# Substitutions in a nanobody against a Streptomyces glutaredoxin-like protein

A helical phenylalanine was the landmark of the binding site on this target, a glutaredoxin-like protein from Streptomyces. The binder was a 120-residue nanobody. All structures and effects on binding reported here came from computation, not experiment.

Target sequence: MQGTLTMYSTTWCGYCRRLKSQLDREGISYVEINIEEDPQSAAFVEKANNGNQTVPTVLVVPPNGGENIVMTNPSLAQVKQALAI

Starting nanobody sequence: EVQLVESGGGLVQAGGSLRLSCAASGFTVSRGRMTWYRQAPGKEREWVAAILNETFVVYADSVKGRFTISRDNSKNTVYLQMNSLKPEDTAVYYCNVLIGTKKRRPTDYWGQGTQVTVSS

Numbering runs sequentially along each chain and follows no antibody scheme. In the starting model, that phenylalanine, the target's F44, met the binder's R33 in CDR1 and A50, L52 and V58 in CDR2. CDR3 lay along the target strand running from V31 to I33. Each trial was built on and compared with the best design so far, called the baseline.

## Trial 1: L98K

With the starting design as the baseline, L98K in CDR3 greatly raised predicted affinity. Leucine had rested against the target's I33. Lysine kept that contact and added a salt bridge to the target's D38, probably benefiting from a greasy stem that ends in a positive charge.

The binder's R33 gave up its own bridge to D38 and formed hydrogen bonds with the target's Y8 and Q40, while the binder's Y37 lost its bond to Q40. L98K was carried forward.

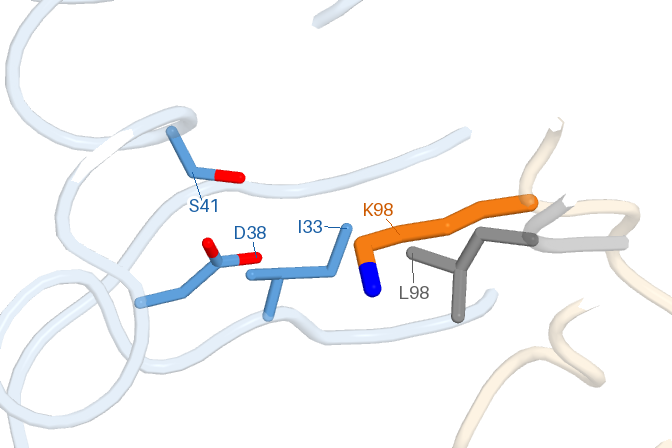
L98K near the target's I33, D38 and S41, with the old side chain in gray, the new one in orange and target residues in blue. Dashes in these pictures mark polar contacts in a single prediction; some don't hold up in repeat predictions, and the text doesn't count them.

## Trial 2: R31Y

Versus the baseline, the R31Y variant was predicted to be a far weaker binder. This CDR1 arginine had lain against the target's M1 and V61 and hydrogen-bonded to the backbone of Q2 and P62. Tyrosine only grazed the target's T4, and neighboring contacts rearranged. A rigid ring apparently could not replace a flexible chain that donates hydrogen bonds at its tip. R31 stayed.

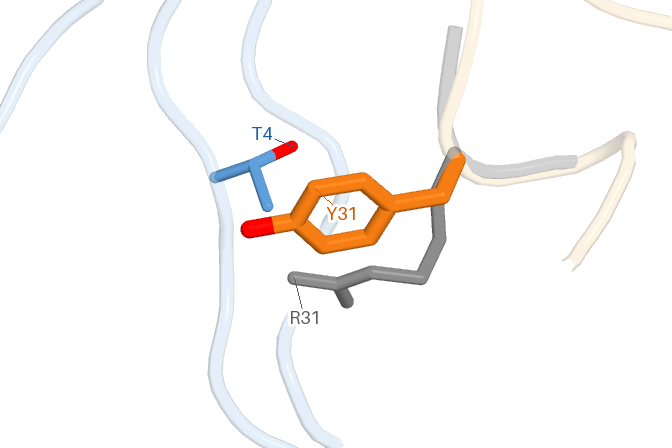
R31Y near the target's T4, with the old binder laid onto the new pose.

## Trial 3: T101Q

According to the prediction, the T101Q variant bound much worse than the baseline. The CDR3 threonine had only brushed the target's V31, and the glutamine variant could not be placed with confidence, so the contacts offered no explanation. T101 was retained.

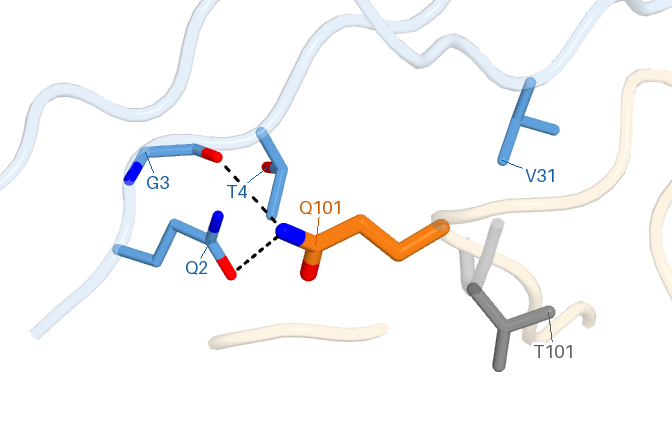
T101Q with the target's Q2, G3, T4 and V31.

## Trial 4: T35V

The computed result for T35V in CDR1 was improved binding. Both residues sat against the target's Q40, so the contacts alone did not explain the gain. Valine has nearly the shape of threonine, with a methyl in place of the hydroxyl, and may have spared the cost of burying a polar group. T35V joined the baseline.

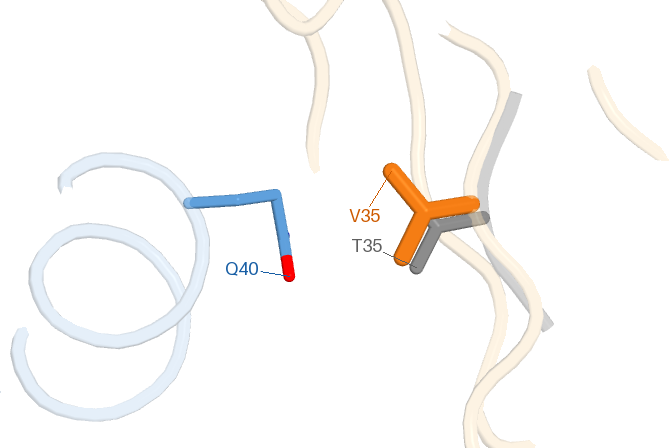
T35V beside the target's Q40.

## Trial 5: P106D

Relative to the baseline, P106D in CDR3 sharply lowered predicted affinity. Proline had covered the target's V31 and I33, whereas aspartate reached only V31. The binder's K98 also came away from I33, among other shifts. A carboxylate is a poor partner for these nonpolar side chains, and removing proline may have loosened the loop. The substitution was dropped.

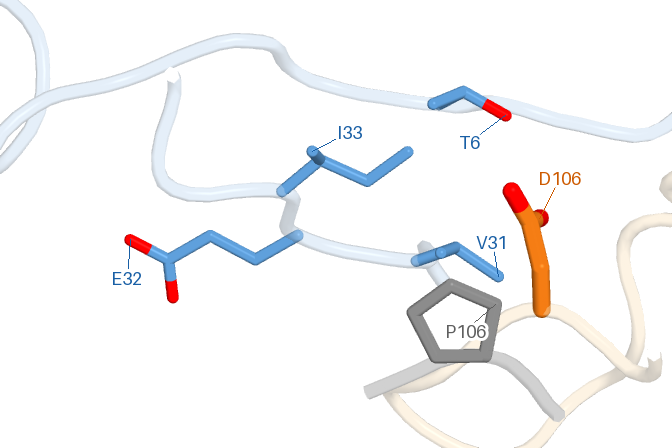
P106D with the target's T6, V31, E32 and I33.

## Trial 6: K98N

The K98N variant was expected to be a far weaker binder than the baseline. Short, neutral asparagine lost lysine's salt bridge to the target's D38 and kept only a glancing contact with I33. Further along CDR3, the binder's R104 let go of the target's D24 and Y30. Of leucine, lysine and asparagine, only lysine offered both nonpolar contact and a complementary charge, which likely explained its advantage. K98 remained.

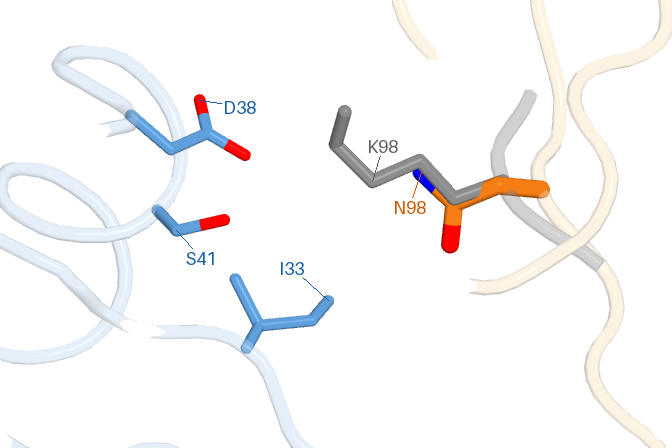
K98N near the target's I33, D38 and S41.

## Trial 7: G100F

In the prediction, the G100F variant bound much worse than the baseline. The CDR3 glycine had scarcely met the target's V31, while phenylalanine pressed against both T4 and V31. The added contact did not account for the decline. The loop may have needed glycine's backbone freedom or small size. G100 was kept.

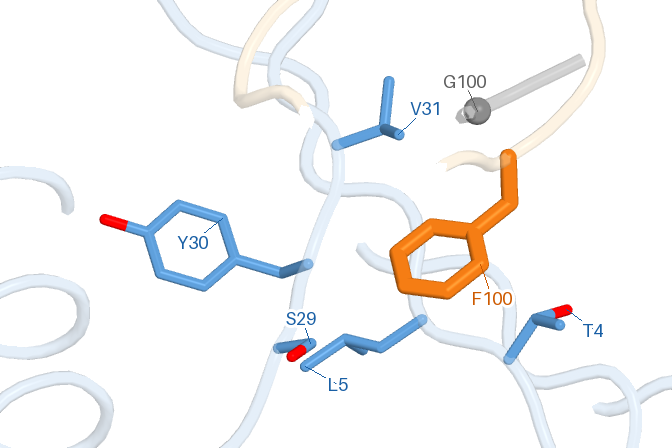
G100F with the target's T4, L5, S29, Y30 and V31.

## Trial 8: R31T

For R31T, the modelled outcome was much poorer binding. Threonine still touched the target's V61 but lost M1 and the hydrogen bonds to the Q2 and P62 backbone. Together with the tyrosine result, this suggested that the position depended on arginine's reach and its hydrogen-bonding guanidinium group. The baseline was unchanged.

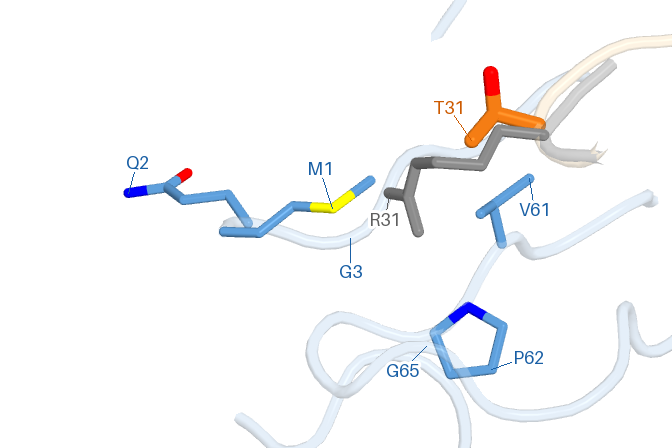
R31T with the target's M1, Q2, G3, V61, P62 and G65.

## Trial 9: K103E

K103E in CDR3 left predicted affinity at about the baseline level. Lysine had skimmed the target's V31, and glutamate skimmed Y30 and V31. Neither formed a salt bridge with the target, which was probably why reversing the charge mattered so little. The substitution was not adopted.

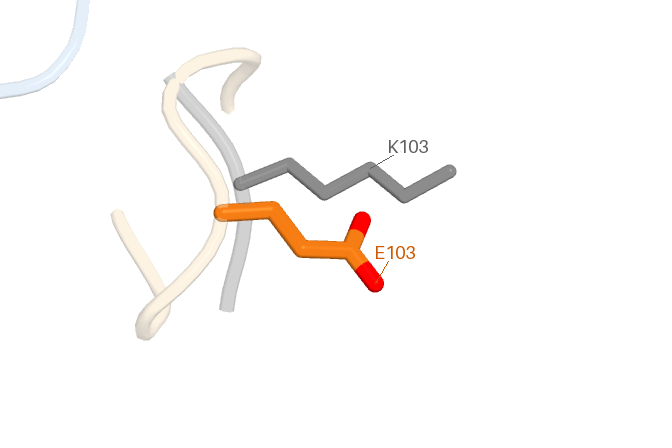
K103E, with no target residue close enough to be drawn.

## Trial 10: R33M

Versus the baseline, the R33M variant was predicted to be the stronger binder. Arginine had hydrogen-bonded to the target's Y8, Q40 and S41 and leaned on Y8 and F44. Methionine kept only the F44 contact.

With the binder's K98 now pairing with the target's D38, the arginine had no salt bridge to the target, and its hydrogen bonds may not have repaid the cost of taking a charge out of water. A flexible, nonpolar side chain plausibly suited the aromatic ring better. R33M was carried forward.

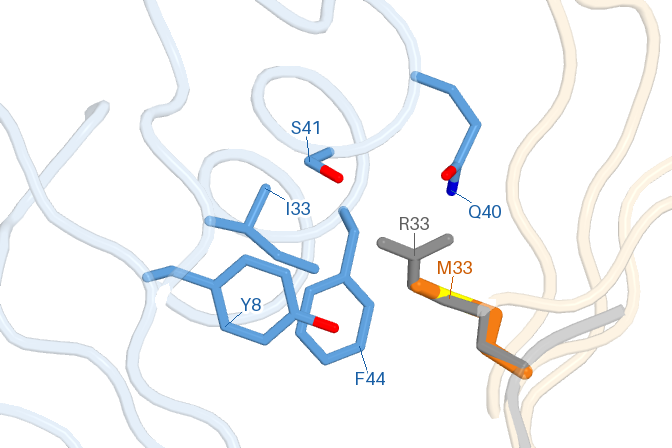
R33M with the target's Y8, I33, Q40, S41 and F44.

## Trial 11: L52I

According to the prediction, the L52I variant bound worse than the baseline. This CDR2 leucine had nestled against the target's F44, L59 and N68. Isoleucine held F44 and L59 but missed N68. The binder's A50 also left the target's Q40, while the binder's F56 gained V70. The two isomers are similarly hydrophobic, so branching nearer the backbone probably gave a poorer fit. L52 stayed.

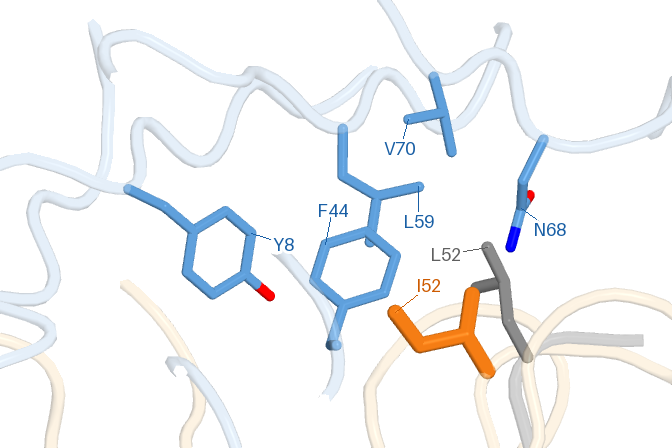
L52I with the target's Y8, F44, L59, N68 and V70.

## Trial 12: L52S

The computed verdict on L52S was much poorer binding. Serine lost all of leucine's packing against the target's F44, L59 and N68, leaving a backbone hydrogen bond to N68. The order of leucine, isoleucine and then serine suggested that this patch needed nonpolar bulk first and the matching shape second. Leucine was again retained.

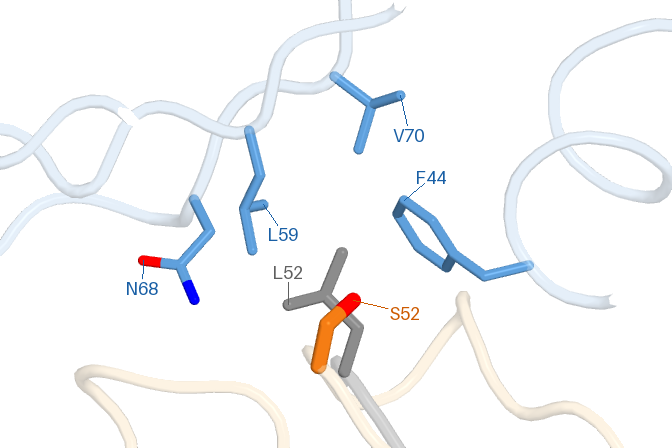
L52S with the target's F44, L59, N68 and V70.

## Trial 13: P106E

Measured against the baseline in the model, P106E greatly lowered predicted affinity. Unlike aspartate, glutamate preserved proline's contacts with both V31 and I33 of the target. However, the binder's K98 lost I33 and D38, and its R104 lost a backbone hydrogen bond to the target's E32.

Both acidic replacements thus disturbed other CDR3 contacts, consistent with proline holding the loop in shape. Since both also added negative charge near the target's E32, the effects of charge and rigidity could not be separated. P106 remained.

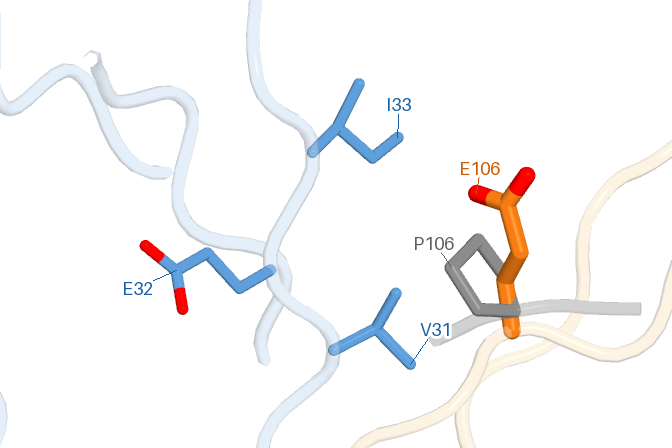
P106E with the target's V31, E32 and I33.

## Trial 14: R104K

The R104K variant was expected to bind about as well as the baseline. The CDR3 arginine had formed a salt bridge with the target's D24, and had both hydrogen-bonded to and rested on Y30. Lysine kept only the backbone-to-backbone hydrogen bond with E32. The side-chain contacts therefore seemed to add little, although this trial did not test removal of the positive charge. R104 was kept.

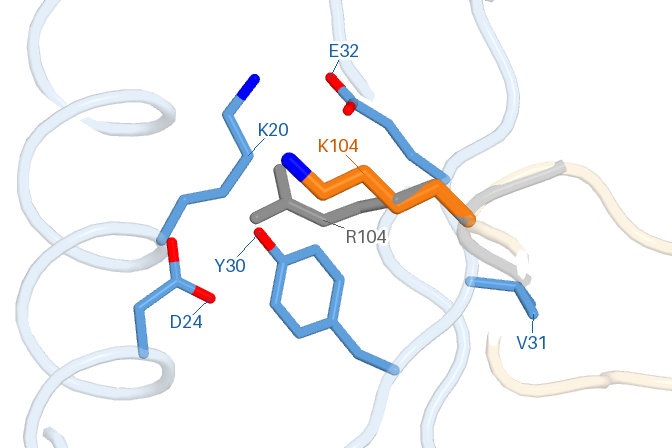
R104K with the target's K20, D24, Y30, V31 and E32.

## Trial 15: K103A

In the prediction, the K103A variant bound essentially no differently from the baseline. Lysine had been at the fringe of the target's Y30 and V31, and alanine made no lasting contact. As with glutamate, the result pointed to a side chain that contributed little to the interface. The baseline stood.

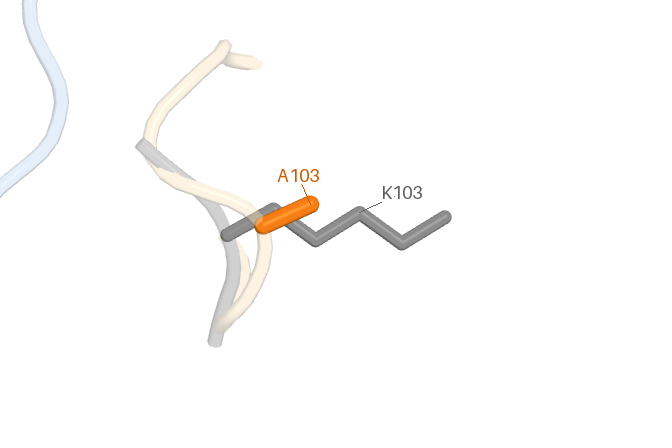
K103A, with no target residue near enough to be shown.

## Trial 16: V58E

For V58E in CDR2, modelled binding was largely unaffected. Valine had lain against the target's K47. Glutamate kept that contact and added a salt bridge to it, and the binder's F56 picked up the target's V70. Surface ion pairs compete with water, which may explain why the new bridge brought no clear gain. V58E was not carried forward.

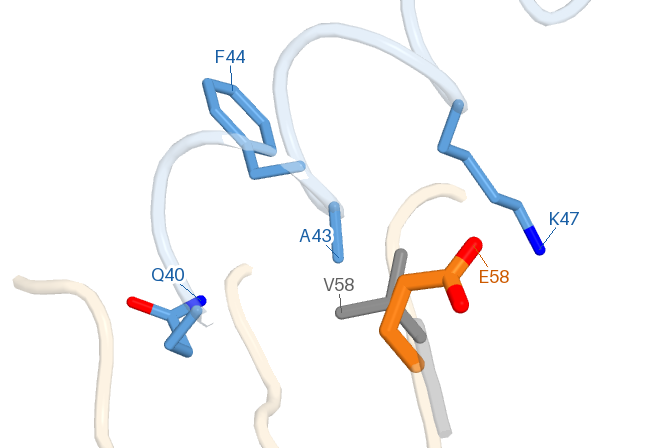
V58E with the target's Q40, A43, F44 and K47.

## Trial 17: F56L

F56L in CDR2 kept predicted affinity close to the baseline. Phenylalanine had contacted the target's F44, K47 and A48. Leucine held F44 and A48 and traded K47 for V70, while the binder's V57 lost its backbone hydrogen bond to K47. Nonpolar coverage appeared to matter more here than aromaticity. F56 stayed.

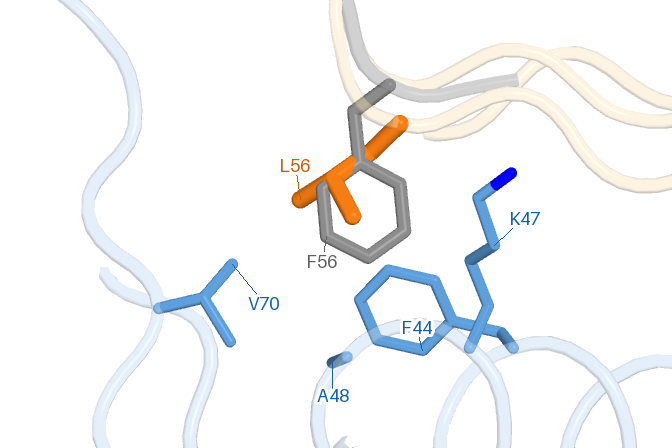
F56L with the target's F44, K47, A48 and V70.

## The final design

The best design came from trial 10 and carried R33M, T35V and L98K. It was predicted to bind far better than the starting nanobody, and its interface was modelled with confidence.

Final nanobody sequence: EVQLVESGGGLVQAGGSLRLSCAASGFTVSRGMMVWYRQAPGKEREWVAAILNETFVVYADSVKGRFTISRDNSKNTVYLQMNSLKPEDTAVYYCNVKIGTKKRRPTDYWGQGTQVTVSS

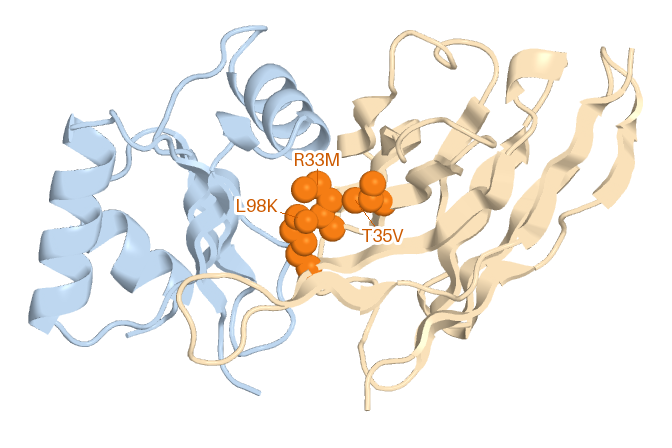
The whole final complex, with the target in pale blue, the binder in pale orange and side chains that differ from the start as orange spheres.

## What this target wants from a binder

The predictions favored nonpolar side chains around the target's F44 and Q40: methionine at binder position 33, valine at 35, leucine at 52, and phenylalanine or leucine at 56. The framework residue W47 also covered the target's P39, Q40 and A43, but was never varied.

Positive residues were favored at two specific places. The binder's K98 ran past the target's I33 to pair with D38, and the binder's R31 reached the backbone of the target's Q2 and P62. In CDR3, the predictions preferred keeping G100, P106 and, with less structural evidence, T101. Positions 58, 103 and 104 tolerated the replacements tried.

The predictions argued against short polar residues at 31, 52 or 98, tyrosine at 31, isoleucine at 52, a bulky ring at 100 and acidic residues at 106. Extra contacts did not reliably help: a new salt bridge at 58 left predicted binding about level, while exchanging a hydrogen-bonded arginine for methionine at 33 improved it.